# Minibinder edits against a DUF4296 domain-containing protein

The target was a DUF4296 domain-containing protein from Ignavibacteria.

Target sequence: MKPVKKDSKIILCSLILLFFSLSCNKNKLSEDVAVKVYVEKIVVEEKYATQPDSIVFYKSKIFSKYNTSEEALKLFMYDLGFKSEFWNNFFKKADEYLIQLKKDRVID

Starting minibinder sequence: EEDEEISDAELIAALADLFGFPPDGDPEEIERLLPQARPAARPAARFTRRARRIVRGDPSLASRRA

Modelled complex:
Amino acid sequence: MKPVKKDSKIILCSLILLFFSLSCNKNKLSEDVAVKVYVEKIVVEEKYATQPDSIVFYKSKIFSKYNTSEEALKLFMYDLGFKSEFWNNFFKKADEYLIQLKKDRVID
Amino acid sequence: EEDEEISDAELIAALADLFGFPPDGDPEEIERLLPQARPAARPAARFTRRARRIVRGDPSLASRRA
């Protein structure tokens, strides 16, 4: 075994393989996917506000549908930082998607 | 549209939801993040209020159901 200089990354990969619960994609979210995931997350939280078990259940289904995780969504948001133009654009797209979900009767 | 003031608690809650940190965390840590996420705080809180209206319906809708 020759590449011993990077054994810390090999050890980390082995631990990840042991925990298949982290088998979420390592790829960063695209903006389009992040908008959809965030909007659907908020909708579930508002729809099931009095039913915390339903919130947990449906949030996990959203993350599974997009092959992502709450941690990946968090990293997307941290990576954006504080550029006001991007946040305005992000929530503009989110509002349009929310309105489209209502028009398509997905929310109702 | 901005009929009501957005409270600091609402802003912090929206940022916690957006950045995924628990609301039971250190308040000083949350306040430290708030200045960096300041351009996001009001748009995020406004979006959450709008989503609540659309998902739960207008409160006047419940009183207008006759």
């Amino acid at each position: 075994m020759k590449p011993v200089k990077k054994d810390s990354k090999i050890i980390l990969c082995s631990l990840i393989l042991l925990f298949f619960s982290l088998s979420c994609n390592k790829n960063k979210l695209s903006e389009d996917v992040a908008v959809k995931v965030y909007v659907e997350k908020i909708v579930v939280e508002e729809k099931y506000a009095t039913q915390p078990d339903s919130i947990v259940f449906y949030k996990s289904k959203i993350f599974s549908k997009y092959n992502t995780s709450e941690e990946a969504l968090k990293l997307f948001m941290y990576d954006l930082g504080f550029k006001s133009e991007f946040w305005n654009n992000f929530f503009k797209k989110a509002d349009e998607y929310l309105i489209q979900l209502k028009k398509d009767r997905v929310i109702d | 549209e901005e009929d009501e003031e957005i409270s600091d608690a609402e802003l912090i809650a929206a940022l916690a939801d957006l950045f995924g940190f628990p609301p039971d965390g250190d308040p000083e840590e949350i306040e430290r993040l708030l200045p960096q996420a300041r351009p996001a705080a009001r748009p995020a809180a406004r979006f959450t209020r709008r989503a609540r209206r659309i998902v739960r319906g207008d409160p006047s809708l419940a009183s207008r159901r006759a």

All structures and outcomes were computed, not measured, with each effect inferred by comparing predicted interfaces.

## Helix 1 and the target's aromatic residues

The first trial applied Leu18Ile, Ala44Tyr and Ala51Arg to the binder and yielded a much looser predicted complex. Leu18, in helix 1, had packed against the target's Tyr38, Met77, Trp87 and Phe91, whereas isoleucine, which branches nearer the backbone, kept only Met77. In helix 2, Tyr44 still touched the target's Phe91, and Arg51 formed a salt bridge with its Glu46. The binder's Asp17 lost its backbone hydrogen bond to target Lys41. The new charge pair apparently could not offset these losses.

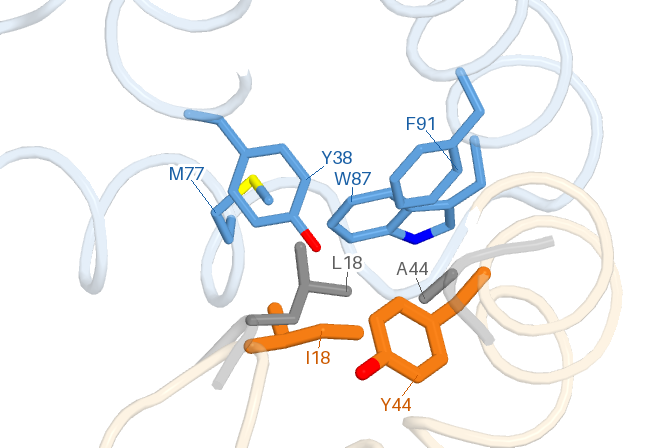
Leu18Ile and Ala44Tyr near the target's Tyr38, Met77, Trp87 and Phe91, with old side chains gray, new ones orange and target residues blue. The close-ups each come from a single predicted structure, whose polar contacts are dashed; the description keeps to bonds found in a majority of the models.

With Glu31Arg and Ala44Gly in place, the binder was predicted to bind worse. Position 31 had no stable target contact either way, and Gly44 only grazed the target's Phe91, against which alanine had packed. Asp17 exchanged its backbone hydrogen bond to target Lys41 for a hydrogen bond to Tyr38. Neither edit could be blamed individually.

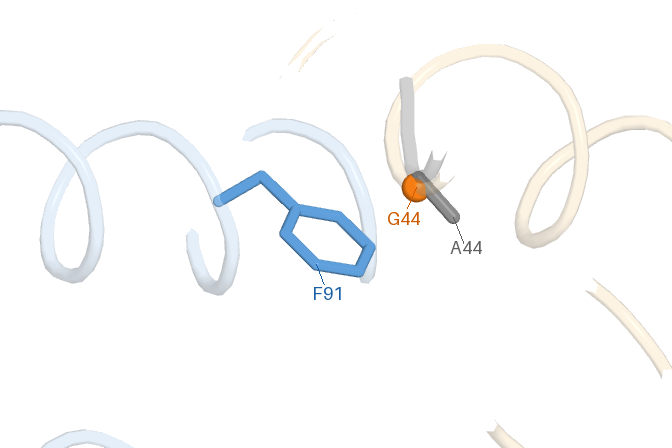
Ala44Gly beside the target's Phe91.

Leu18Ala, Phe21Ala and Leu33Gln together disfavored complex formation in the prediction. Of Leu18's target partners, alanine reached only Trp87, while binder positions 21 and 33 stayed out of steady contact. The likeliest cause was the loss of leucine's nonpolar bulk among the target's aromatic rings.

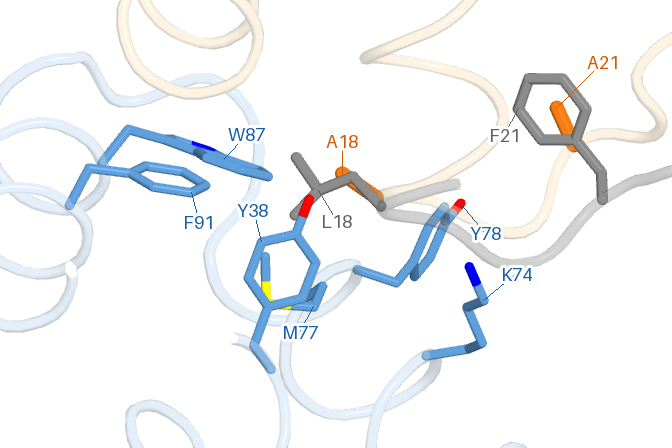
Leu18Ala and Phe21Ala with the target's Tyr38, Met77, Tyr78, Trp87 and Phe91.

The Asp17Ser and Ala44Gly variant was expected to bind far worse. Asp17 had formed a salt bridge with the target's Lys41, which serine cannot do, but had also lain near the like-charged Glu45. No reliable arrangement of the complex emerged, so there were no new contacts to explain the result.

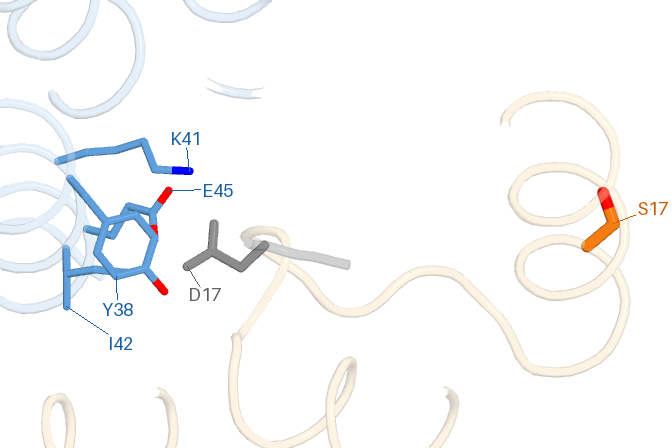
Asp17Ser beside the target's Tyr38, Lys41, Ile42 and Glu45.

Under Phe19Thr and Ala44Ser, the modelled interaction was disfavored. The binder's Phe19 had lain against the target's Met77, Tyr78 and Trp87, and the small, polar threonine retained only Tyr78. Ser44 added a hydrogen bond to target Tyr38, while Asp17 lost its backbone bond to Lys41. This nonpolar patch seemed better served by a broad ring.

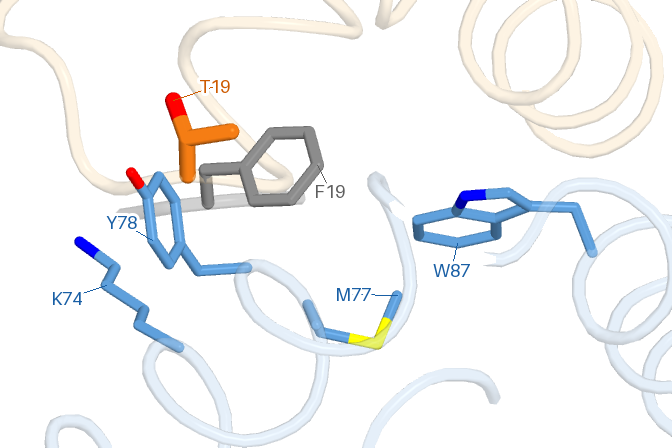
Phe19Thr near the target's Lys74, Met77, Tyr78 and Trp87.

## The middle of helix 2

Applied to the starting design, still the best design so far, Phe47Tyr, Ala51Tyr and Arg56Val gave a far looser predicted complex. Phe47 had nestled among the target's Tyr38, Val39, Ile42, Phe91, Ala94, Asp95 and Leu98. The binder now shifted, leaving Tyr47 only Phe91, while Tyr51 occupied much of that pocket and hydrogen-bonded to target Asp95. Leu18 came away from the target's Met77 and Trp87, and Val56 could not keep the salt bridge to Glu46. Filling the pocket from another position apparently pulled helix 1 out of place.

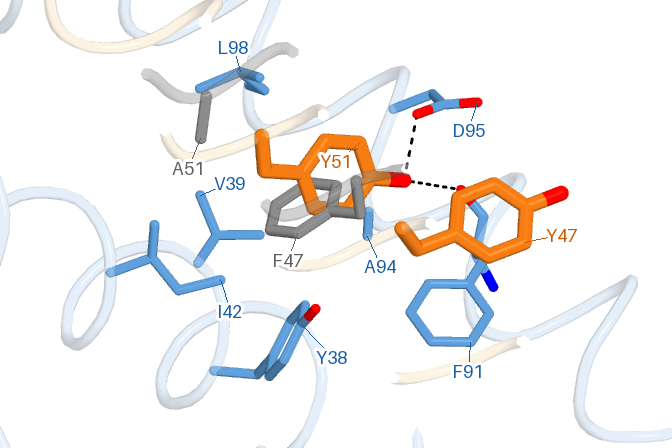
Phe47Tyr and Ala51Tyr among the target's Tyr38, Ile42, Phe91, Asp95 and Leu98.

With Leu18Ala, Pro43Ser and Phe47Val, computed binding was weaker. Ala18 kept only the target's Tyr38, and Val47 scarcely reached the pocket walls, although Ser43 preserved proline's contact with Phe91. Shrinking both hydrophobic anchors probably cost more than the binder regained through new contacts at Phe19 and Phe21.

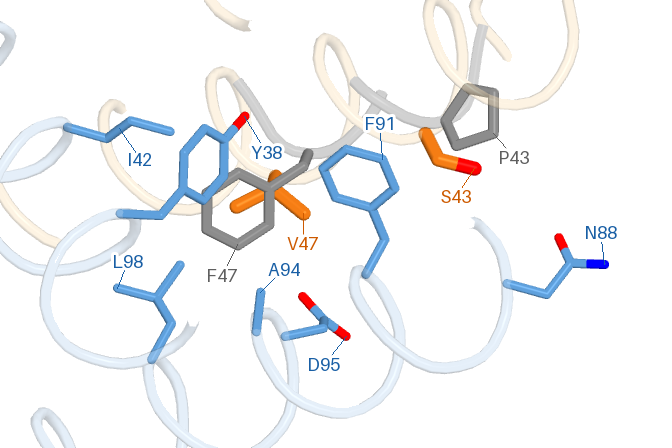
Phe47Val and Pro43Ser with the target's Tyr38, Ile42, Phe91 and Leu98.

Pro43Thr and Phe47Leu were predicted to disfavor complex formation. Leu47 retained much of the pocket but missed the target's Val39 and Leu98, while Thr43 touched Trp87 as well as Phe91. The binder's Phe19 lost target Trp87, and its Pro39 lost Ser84. Leucine seemed to fill the pocket less completely than phenylalanine, though the edit was not tested alone.

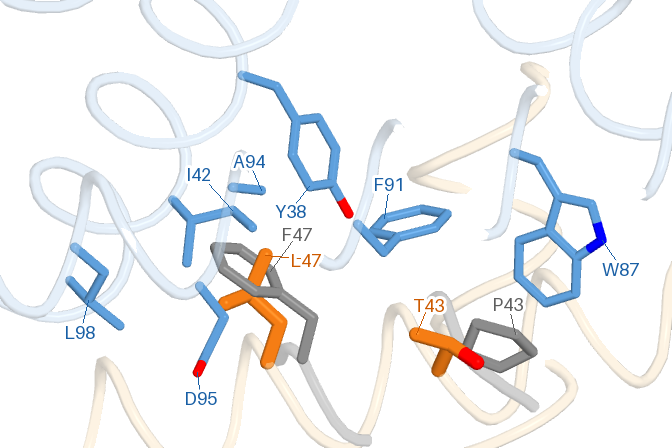
Phe47Leu and Pro43Thr with the target's Tyr38, Ile42, Trp87, Phe91 and Leu98.

## The end of helix 2 and the rim of the site

The variant carrying Ala51Ser, Arg52Glu and Ile54His bound far worse in the prediction. No dependable placement on the target was found, leaving only the old contacts as a guide. Arg52 had paired with the target's Glu46, which glutamate would be expected to repel. Ile54 had packed against the target's Leu98, Lys102 and Ile107, a surface probably less suited to polar histidine. Ala51 had made little contact.

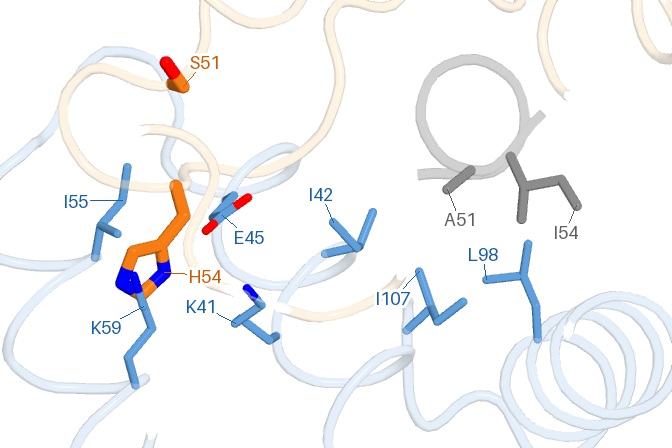
Ile54His and Ala51Ser with the target's Ile42, Glu45, Leu98 and Ile107.

Under Pro43Arg, Ala44Gly and Val55Ile, the predicted interaction was less favorable. Arg43 gained a salt bridge to the target's Asp95 and a hydrogen bond to the backbone of Phe91. Ile55 kept valine's target partners, Val43, Glu46, Lys47 and Ile107. Gly44 made only slight contact with Phe91, and Asp17 again lost its backbone bond to target Lys41. These mixed changes did not clearly explain the decline.

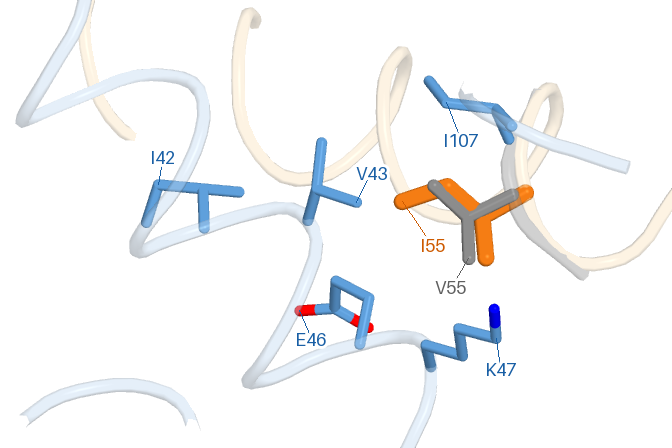
Val55Ile beside the target's Val43, Glu46, Lys47 and Ile107.

Gly20Trp, Thr48Asn and Arg50Tyr yielded a looser binder in the model. Trp20, in the loop after helix 1, reached the target's Met77, Tyr78 and Gly81, but the neighboring Phe19 lost Met77. Asn48 hydrogen-bonded to target Tyr38, and Tyr50 traded a salt bridge with Asp95 for packing against Leu98. The new contacts may have been worth less than those they replaced.

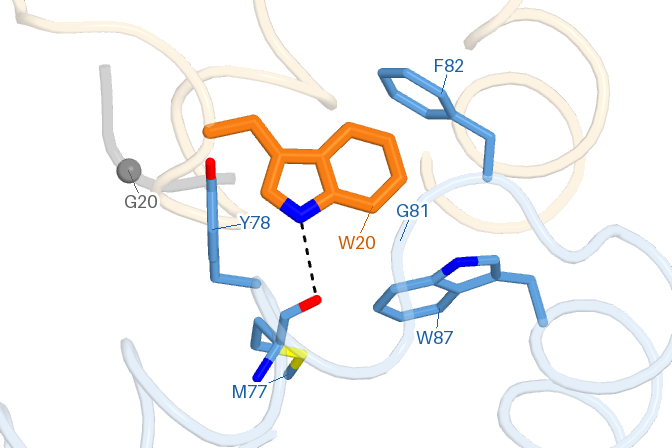
Gly20Trp with the target's Met77, Tyr78, Gly81 and Trp87.

## The margins of the interface and the outer surface

With Glu1Ser, Gln36Leu and Ala44Gly in place, the binder was predicted to bind better. Ser1 lay away from the target, and Leu36 and Gly44 only brushed its Phe82 and Phe91, respectively. Elsewhere, Asp17 gained packing against target Tyr38, and Phe19 a backbone hydrogen bond to Tyr78, suggesting a better-seated helix 1. Since Ala44Gly had also appeared in poorer variants, its effect remained unresolved. All three edits were carried forward as the best design so far.

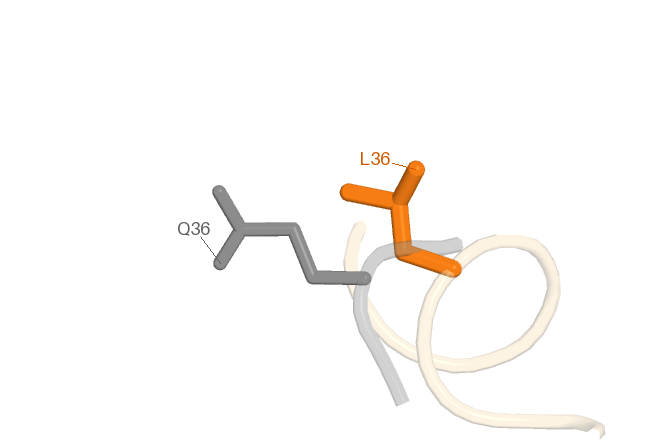
Gln36Leu, with no target residue close enough to be drawn.

Added to that design, Asp17Ser, Pro35Arg and Ala37His favored modelled complex formation. Ser17 kept the packing against target Tyr38 and the backbone bond to Lys41, while removing a negative charge near Glu45. His37, in helix 2, newly packed against the target's Phe82, and Arg35 had no stable partner. Relieved repulsion and the added ring contact may both have helped, although Asp17Ser had earlier belonged to a much poorer variant. These edits were also kept.

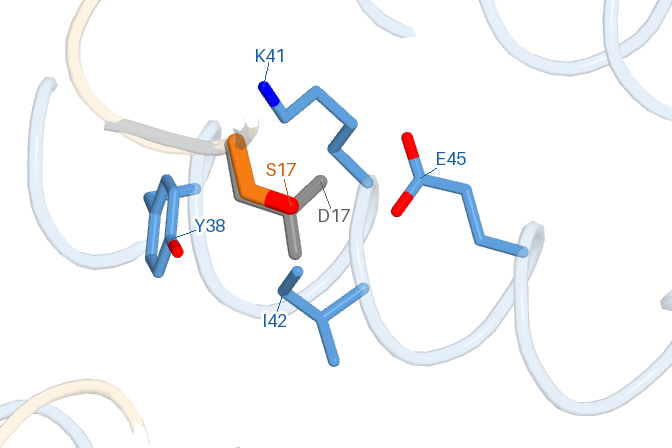
Asp17Ser near the target's Tyr38, Lys41, Ile42 and Glu45.

The Arg52Glu, Ile54Met and Arg56Met variant was expected to bind far worse than the best design so far. It had no trustworthy bound arrangement. Both arginines had formed salt bridges with the target's Glu46, and Ile54 had rested on its Leu98, Lys102 and Ile107. This repeated the earlier result with Arg52Glu and pointed to a need for positive charge, although position 54 had changed both times.

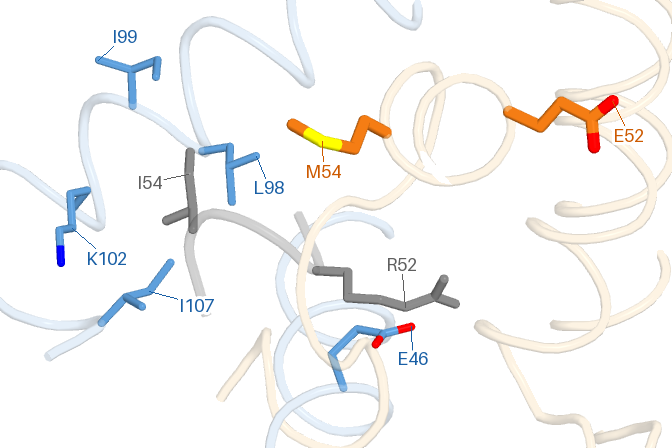
Ile54Met and Arg52Glu with the target's Glu46, Leu98, Lys102 and Ile107.

Under Glu31Arg and Arg42Glu, the computed interaction was favored. Neither helix 2 position held a steady target contact before or after, and the only gain was the binder's Phe21 settling against target Tyr78. Glu31Arg had earlier appeared in a weaker variant, and the contacts explained little here. Both edits joined the best design so far.

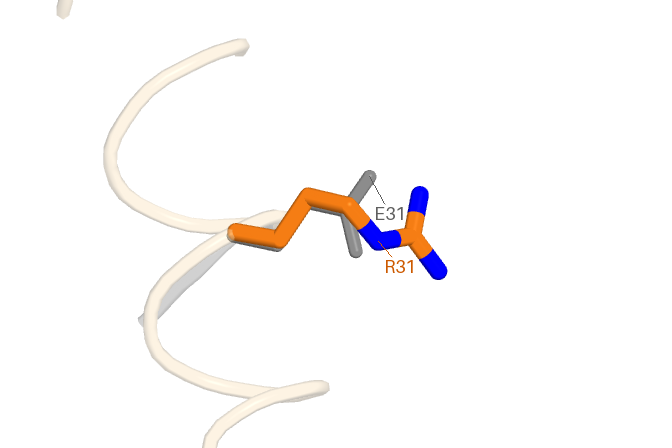
Glu31Arg, with no target residue near enough to be shown.

Glu5Pro, Arg64Ala and Ala66Gln gave a binder predicted to be about equivalent to the best design so far. All three lay near the chain ends, without lasting target contacts, which probably explained the tolerance. They were not retained.

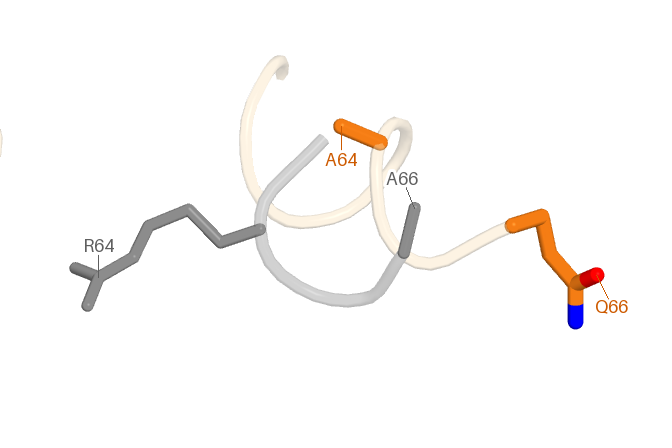
Arg64Ala and Ala66Gln, with no target residue within drawing distance.

With Ile30Leu and Arg64Ala, predicted binding was about the same. Neither position 30 in helix 2 nor position 64 in helix 3 engaged the target steadily, and these edits were also set aside.

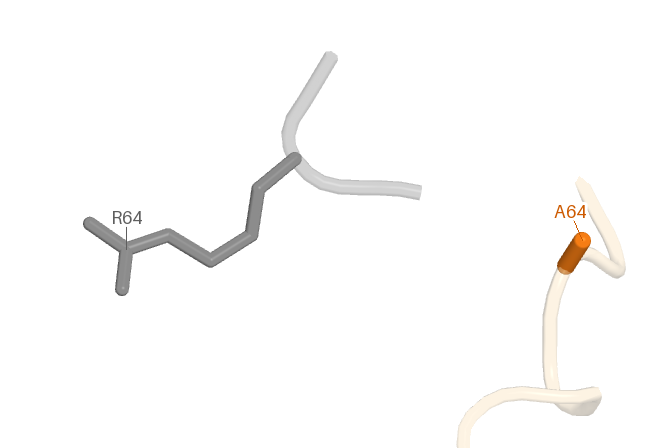
Arg64Ala, with no target residue close enough to appear.

Glu2Asp and Ala41Val disfavored complex formation in the model. Neither residue had a stable target contact, yet the binder's Ser17, Leu18 and Phe21 lost the target's Tyr38, Met77 and Tyr78, respectively. Helix 2 meanwhile gained contacts with target Tyr78 and Trp87. The binder may have settled differently at the expense of helix 1, and the edits were discarded.

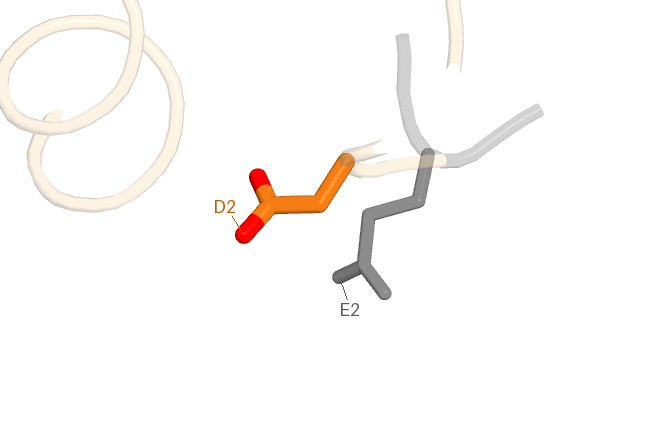
Glu2Asp, with no target residue near enough to be drawn.

## What the target wants from a binder

The best design overall carried Glu1Ser, Asp17Ser, Glu31Arg, Pro35Arg, Gln36Leu, Ala37His, Arg42Glu and Ala44Gly. It was predicted to bind far better than the starting design, through a confidently modelled interface.

Final sequence: SEDEEISDAELIAALASLFGFPPDGDPEEIRRLLRLHRPAAEPGARFTRRARRIVRGDPSLASRRA

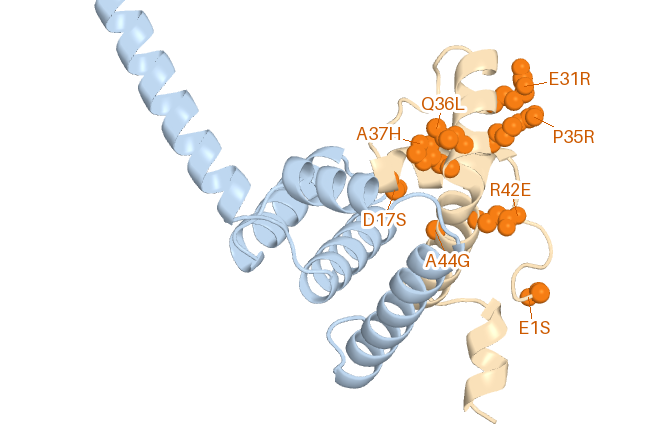
The whole final complex, with the target pale blue, the binder pale orange and side chains that differ from the start as orange spheres.

The predictions favored keeping the binder's hydrophobic anchors: Leu18 and Phe19 against the target's patch around Met77 and Trp87, and Phe47 in the pocket lined by Tyr38, Ile42, Phe91 and Leu98. At the end of helix 2, they favored aliphatic Ile54 against target Leu98 and Ile107, and Val55 against Val43. They also favored positive charge facing the target's acids, with Arg50 at Asp95 and Arg52 and Arg56 at Glu46.

Predicted gains came with edits at the margins and on the outer surface. These left a neutral Ser17 holding the backbone bond to target Lys41, and Leu36 and His37 against Phe82, though no edit was isolated. The predictions argued against shrinking or reshaping the anchors, putting bulky residues at binder position 51, and placing an acid opposite the target's Glu46.